Scientist: A bulky tryptophan stands out in the helical site on this target, a Fur family transcriptional regulator from Streptomyces.

The target: MSAYALCRHLWKEWYEVAERSTRQRAAVVAALTESLRFVSARHLYGVLSEAGAGVGRTTVYRVLRYLEAKGRVDVVQVQGGERLFRLRGVEGHRHHLICRFCRVSRPVDARSVERWAVRVAGERGFTAVEHTVELVGVCGPCHARRRQAASP

The starting minibinder: GKVVEVPLSEISRSSLTLLQTLGMEVIIKVKEGRPVVSLDFKGVSETELPDVFVVLRDNLGEEEAKRIMESL

The two are predicted to dock like this:
């Protein structure tokens, strides 16, 4: 029996569940794809609600946890403890330069840091090492705006 | 394992991310000057196949998705 026949015949009840769960995940991922920033789950829910996506607040959090567990989102924690999310590219870049004020982010090439981490771990007999490198700063526009606001 | 190639223009980036969560190995490459996506089903479990079908159908249309799944 072909995989298609299995999808249509043996999984009828699973097909309806798959349709619903895939639709929910697709909506969240699409909203993340449109963003060039790290965003909160609350912001994401707001965007989805305005678009009429039919995705509940609890579902947004559940999908984000699922994506995090699958390694498809990057997560940062800002002052105040709020978690912000950004979709990881298909190529899997894990390192970003992030503006602390507007949250604009740019992927950075951290191959030298990755090589250093692997070397250090290997020298000490560690395997399967995981690491994160995030650079937090102030983008040019935000810096200019804050300088103007600080001038009496 | 089965590998399927699709023009990059025919599948959204968000859909590629969804396929990765379902165990699909996704490779974006250039063939004869054209961007294509290689989808390797090796890591996709039988229980994930309905979800994969939904993603492929929504991007490629039901007929193309059916053809891909029947080739597995």
């Amino acid at each position: 029996m072909s995989a298609y026949a299995l999808c249509r015949h043996l999984w009828k009840e699973w097909y309806e569940v798959a349709e619903r769960s895939t639709r929910q995940r697709a909506a969240v991922v699409a909203a993340l794809t449109e963003s060039l920033r790290f965003v909160s789950a609350r912001h994401l829910y707001g965007v989805l609600s305005e678009a009429g996506a039919g995705v509940g607040r609890t579902t947004v959090y559940r999908v984000l946890r699922y994506l995090e567990a699958k390694g498809r989102v990057d997560v940062v924690q800002v002052q105040g403890g709020e978690r912000l999310f950004r979709l990881r590219g298909v190529e899997g870049h894990r390192h970003h330069l992030i503006c602390r004020f507007c949250r604009v982010s740019r992927p950075v090439d951290a191959r030298s840091v990755e090589r250093w981490a692997v070397r250090v771990a290997g020298e000490r007999g560690f395997t399967a090492v995981e690491h994160t490198v995030e650079l937090v700063g102030v983008c040019g526009p935000c810096h200019a705006r804050r300088r103007q606001a600080a001038s009496p | 394992g089965k590998v399927v190639e699709v023009p990059l223009s025919e599948i959204s980036r968000s859909s590629l991310t969804l396929l990765q969560t379902l165990g699909m190995e996704v490779i974006i490459k250039v063939k004869e000057g054209r961007p294509v996506v290689s989808l390797d089903f090796k890591g996709v479990s039988e229980t994930e196949l309905p979800d994969v079908f939904v993603v492929l159908r929504d991007n490629l249309g039901e007929e193309e998705a059916k053809r891909i799944m029947e080739s597995l």

Colleague: Every structure and binding effect here is computed, and none is measured. The binder's first helix lies against target Arg25, Val29, Tyr66 and Arg72. Its second meets that tryptophan, Trp11, along with Tyr15 and Glu19, and its third reaches Tyr4.

Scientist: Each variant changes the running best binder, initially the starting design. What about leucine 18 to glutamate with glutamate 70 to glutamine?

Colleague: That scores far below the start, with no reliable pose. Leu18 lies against target Arg25 and Ala26, and Glu70 against target Tyr4. Burying a charge in place of leucine may be costly, though the swaps are untested separately.

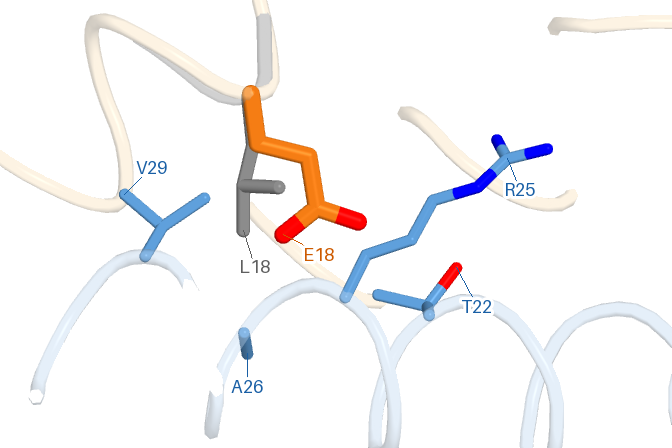
Leucine 18 to glutamate, overlaid on the earlier pose near target Arg25 and Ala26, with the old side chain gray, the new orange and the target blue. Only one of the repeated predictions is pictured each time, with dashes for its possible hydrogen bonds; the text follows the consensus of the predictions, so the two can differ.

Scientist: Threonine 17 to glutamate, with aspartate 51 to asparagine?

Colleague: It ranks lower, and its placement is uncertain. Thr17 touches target Val29, Arg72 and Leu87, largely greasy surroundings for glutamate. Neutral asparagine cannot keep Asp51's salt bridge to target Arg25. Either could matter.

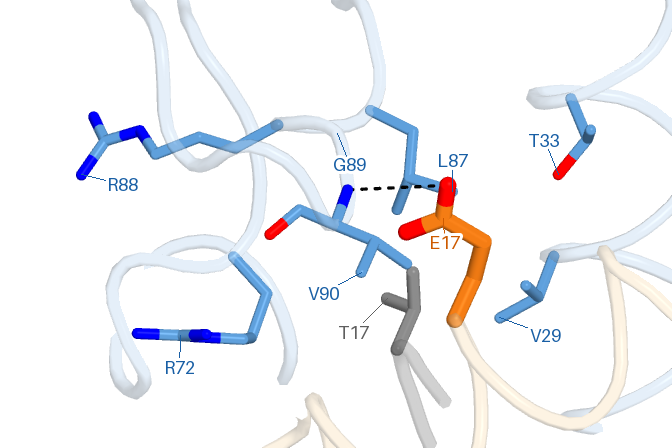
Threonine 17 to glutamate, near target Val29, Arg72 and Leu87.

Scientist: Glutamate 46 to lysine and arginine 57 to lysine?

Colleague: The score is about level. Lys46 rests on target Leu6, which glutamate only grazes. Lys57 keeps the hydrogen bond to target Tyr15, but loses the Glu19 salt bridge and sits near positive Arg23. Gains and losses may cancel, and the start stays.

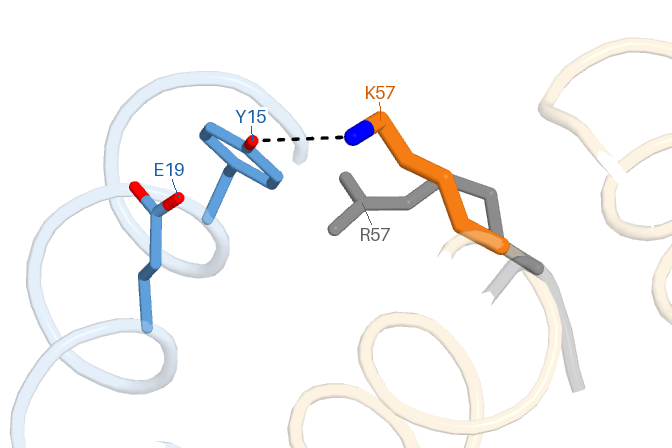
Arginine 57 to lysine, beside target Tyr15 and Glu19.

Scientist: How about threonine 21 to proline with valine 26 to phenylalanine?

Colleague: It comes out far behind in the prediction, without a trustworthy pose. Thr21 hydrogen-bonds to target Tyr66, and Val26, on a strand, touches target Val90. Proline lacks a backbone amide hydrogen and could disrupt the first helix, while phenylalanine might crowd its neighbors.

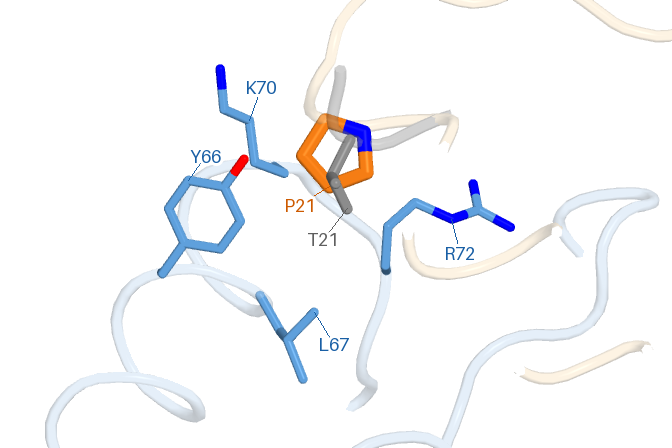
Threonine 21 to proline, overlaid on the earlier pose by target Tyr66, Lys70 and Arg72.

Scientist: Glutamate 46 to arginine, plus valine 54 to alanine?

Colleague: This is greatly inferior by the score, and no clear pose emerges. Glu46 hardly reaches the target, whereas Val54 sits against its Glu19 and Thr22. With lysine apparently tolerated at 46, I suspect alanine leaves a gap.

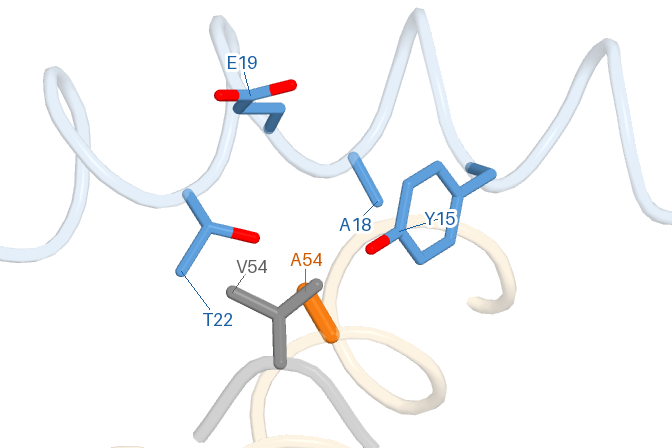
Valine 54 to alanine, facing target Ala18, Glu19 and Thr22.

Scientist: Threonine 21 to isoleucine and glutamate 46 to proline?

Colleague: The ranking hardly moves, so the start remains. Ile21 gives up the hydrogen bonds to target Tyr66 but nestles among Tyr66, Leu67, Lys70 and Arg72. Pro46 touches target Ala3. Other contacts come and go, including the loss of binder Pro50's packing on target Trp11.

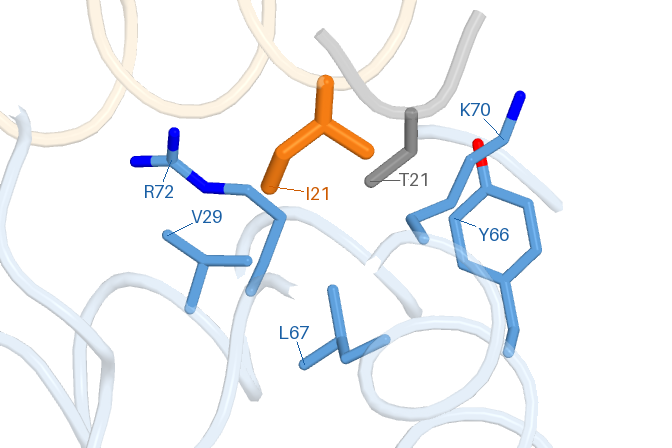
Threonine 21 to isoleucine, among target Tyr66, Leu67, Lys70 and Arg72.

Scientist: Leucine 49 to isoleucine with valine 54 to proline?

Colleague: They are predicted to destabilize the complex severely, leaving its pose unresolved. Leu49 contacts target Trp11, and Val54 contacts target Glu19 and Thr22. Isoleucine is the milder change, so proline kinking the second helix seems the likelier cause.

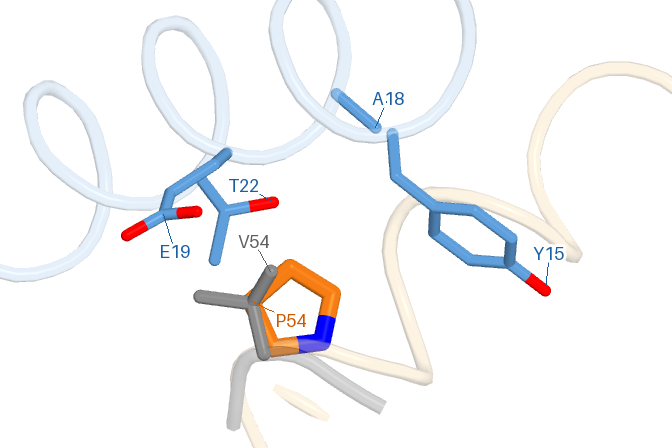
Valine 54 to proline, facing target Tyr15, Glu19 and Thr22.

Scientist: Serine 14 to leucine and glutamine 20 to glutamate?

Colleague: This variant scores above the start and becomes the running best, with both swaps. Leu14 covers target Val29 and Ala30, which serine only brushes. Glu20 loses glutamine's hydrogen bonds to target Arg72 and Val90. The pose shifts, and binder Glu48 gains a hydrogen bond to target Tyr66. Covering that nonpolar patch plausibly helps, but neither swap is isolated.

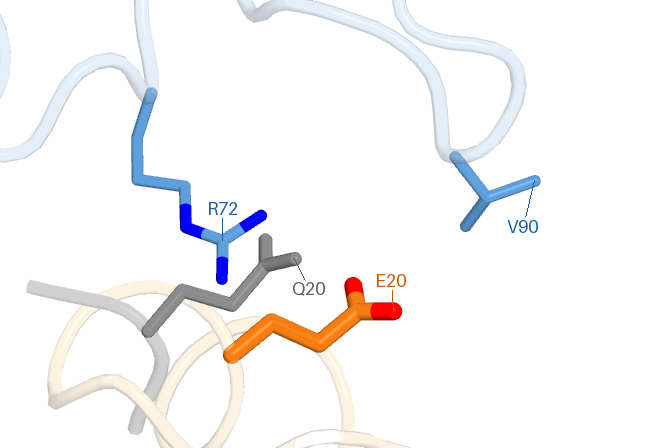
Glutamine 20 to glutamate, near target Arg72 and Val90.

Scientist: Leucine 18 to phenylalanine with threonine 21 to tyrosine?

Colleague: It ranks far lower than the new running best, with no dependable pose. Leu18 now fits against target Arg25, Ala26 and Val29, and Thr21 against target Leu67 and Arg72. These spaces may be too tight for aromatic rings.

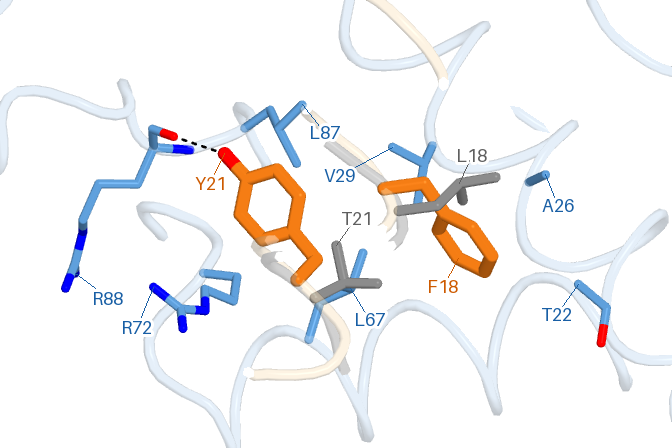
Threonine 21 to tyrosine and leucine 18 to phenylalanine, near target Ala26, Val29, Leu67 and Arg72.

Scientist: Threonine 21 to isoleucine again, now with methionine 69 to phenylalanine?

Colleague: The pair comes out far ahead in the prediction, and both enter the running best. Ile21 adds target Tyr66 and Lys70 to threonine's contacts. Phe69 spans target Ala3, Tyr4 and Cys7, where methionine reaches only Tyr4, and binder Leu49 gains target Ala3. Fuller hydrophobic packing is a likely reason. The earlier Ile21 variant was level, so credit may belong to phenylalanine, the shifted pose or the combination.

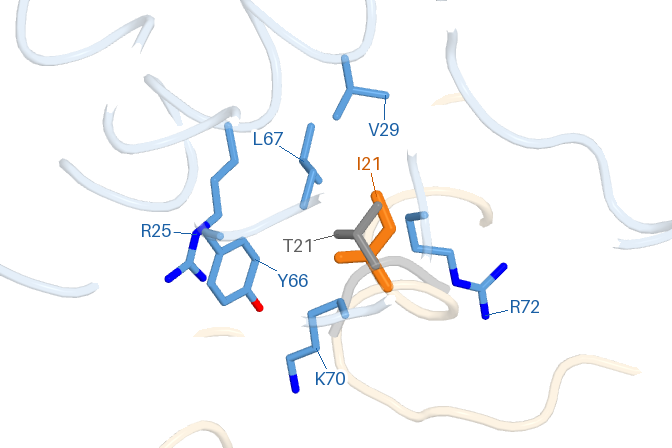
Threonine 21 to isoleucine, beside target Tyr66, Leu67, Lys70 and Arg72.

Scientist: Threonine 17 to alanine and phenylalanine 53 to tryptophan?

Colleague: That falls far below the running best in score. Ala17 loses only a glancing touch on target Val29. Phe53 lies against target Trp11 and Tyr15, but tryptophan keeps just Tyr15, and packing by binder Glu48 and Leu49 slips. The larger ring may displace the helix.

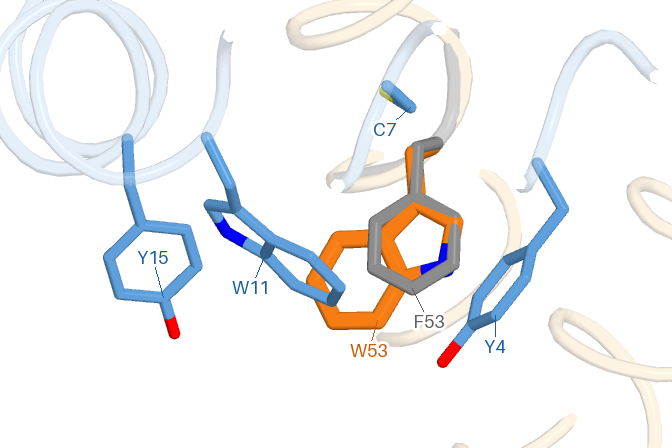
Phenylalanine 53 to tryptophan, by target Trp11 and Tyr15.

Scientist: Glutamate 48 to tyrosine, with glutamate 62 to aspartate?

Colleague: By the score, it is much inferior. Glu48 hydrogen-bonds to target Tyr66 and forms a salt bridge with Lys70, while tyrosine loses both and merely skims Arg25. Binder position 62 has no lasting target contact either way, which points toward the swap at 48.

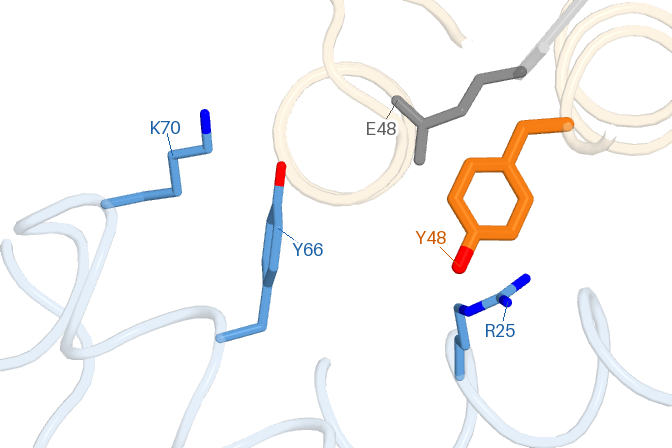
Glutamate 48 to tyrosine, near target Arg25, Tyr66 and Lys70.

Scientist: Threonine 17 to asparagine and leucine 49 to serine?

Colleague: A large destabilization is predicted, and the binder has no settled placement. Thr17 scarcely meets target Val29, while Leu49 sits on target Ala3. Small, polar serine probably gives up that packing, and both replacements are weak helix formers.

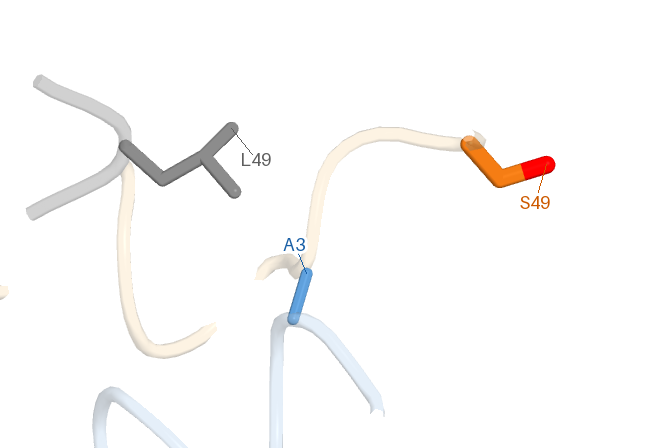
Leucine 49 to serine, overlaid on the earlier pose near target Ala3.

Scientist: Leucine 14 to alanine with leucine 72 to phenylalanine?

Colleague: It ranks much lower. Ala14 keeps target Ala30 but loses Val29, as does binder Leu18. At the binder's tail, Phe72 touches target Ala3 just as leucine does. That suggests position 14 needs leucine's reach, though the tail swap could contribute.

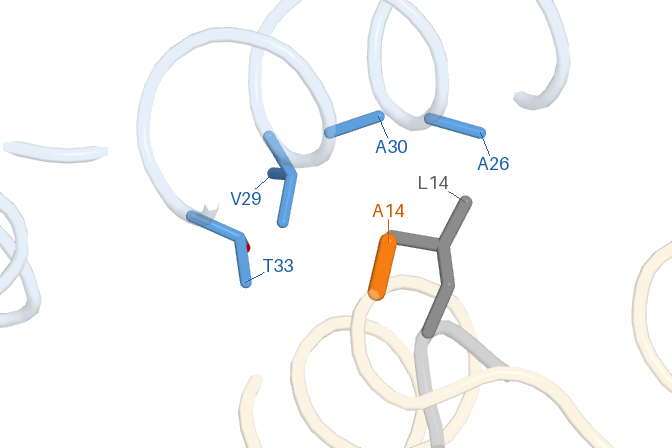
Leucine 14 to alanine, opposite target Val29 and Ala30.

Scientist: Glutamate 48 to lysine and phenylalanine 69 to tyrosine?

Colleague: The prediction puts it far behind, with no credible pose. Lysine would face target Lys70 with a like charge, replacing a salt bridge. Tyrosine would bring a hydroxyl to the mostly nonpolar patch of target Ala3, Tyr4 and Cys7. Both are plausible costs.

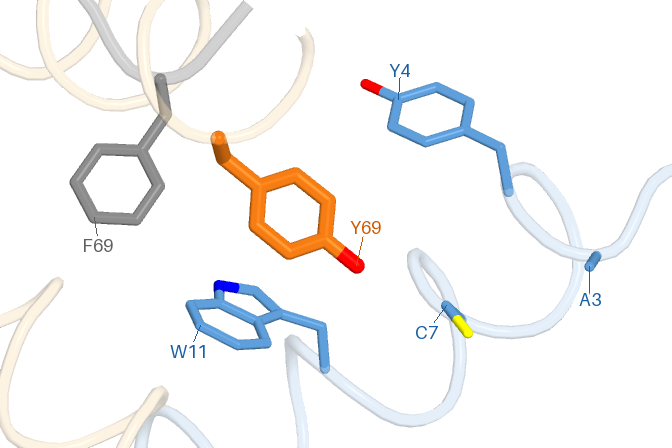
Phenylalanine 69 to tyrosine, overlaid near target Ala3, Tyr4 and Cys7.

Scientist: Valine 55 to aspartate with glutamate 70 to glutamine?

Colleague: This scores below the running best. Gln70 preserves the contact with target Tyr4, Asp55 loses valine's faint touch on target Thr22, and binder Glu48 stops packing against target Tyr66. These small changes don't clearly explain the drop.

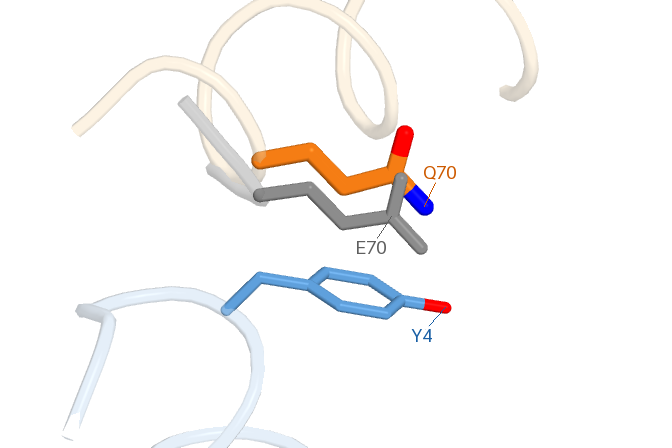
Glutamate 70 to glutamine, against target Tyr4.

Scientist: Glutamate 46 to proline and aspartate 51 to glutamate?

Colleague: It comes out behind in the prediction. Glu46 now rests on target Leu6, a contact proline loses. Glu51 keeps aspartate's contacts with target Ala18, Ser21 and Arg25, but binder Glu48 and Leu49 lose packing. Proline seemed tolerable in the earlier pose, so either this pose suits it less or the longer acid nudges the helix.

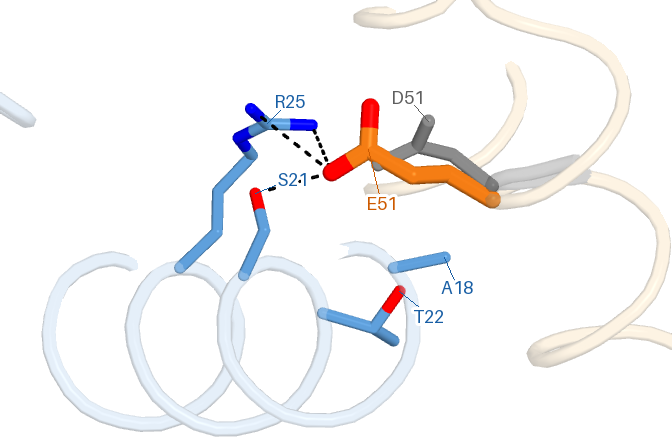
Aspartate 51 to glutamate, by target Ala18, Ser21 and Arg25.

Scientist: Which design is best overall?

Colleague: The one with serine 14 to leucine, glutamine 20 to glutamate, threonine 21 to isoleucine and methionine 69 to phenylalanine. It ranks far higher than the start, with a confidently predicted interface.

Its sequence: GKVVEVPLSEISRLSLTLLEILGMEVIIKVKEGRPVVSLDFKGVSETELPDVFVVLRDNLGEEEAKRIFESL

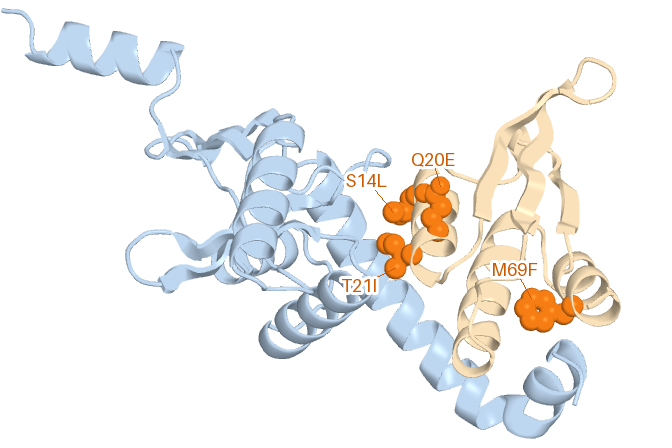
The final complex, with the target pale blue, the binder pale orange and the changed side chains as orange spheres.

Scientist: So what does this target want from a binder?

Colleague: Allowing for the paired swaps, the predictions favor fitted hydrophobic side chains. On the binder's first helix, Leu14 and Leu18 cover the target's Ala26 to Ala30 stretch, and Ile21 sits by target Tyr66 and Leu67. On the second, Leu49 meets target Ala3, Phe53 meets target Trp11 and Tyr15, and Val54 lies by target Ala18 and Thr22. On the third, Phe69 covers target Ala3, Tyr4 and Cys7.

They also favor acids at binder 48 and 51, facing target Lys70 and Arg25, and a positive residue at 57, near target Tyr15 and Glu19. They argue against proline at 21 or 54, shrinking 14, 49 or 54, bulkier rings at 18, 21 or 53, a charge at 18, and giving up the acid at 48.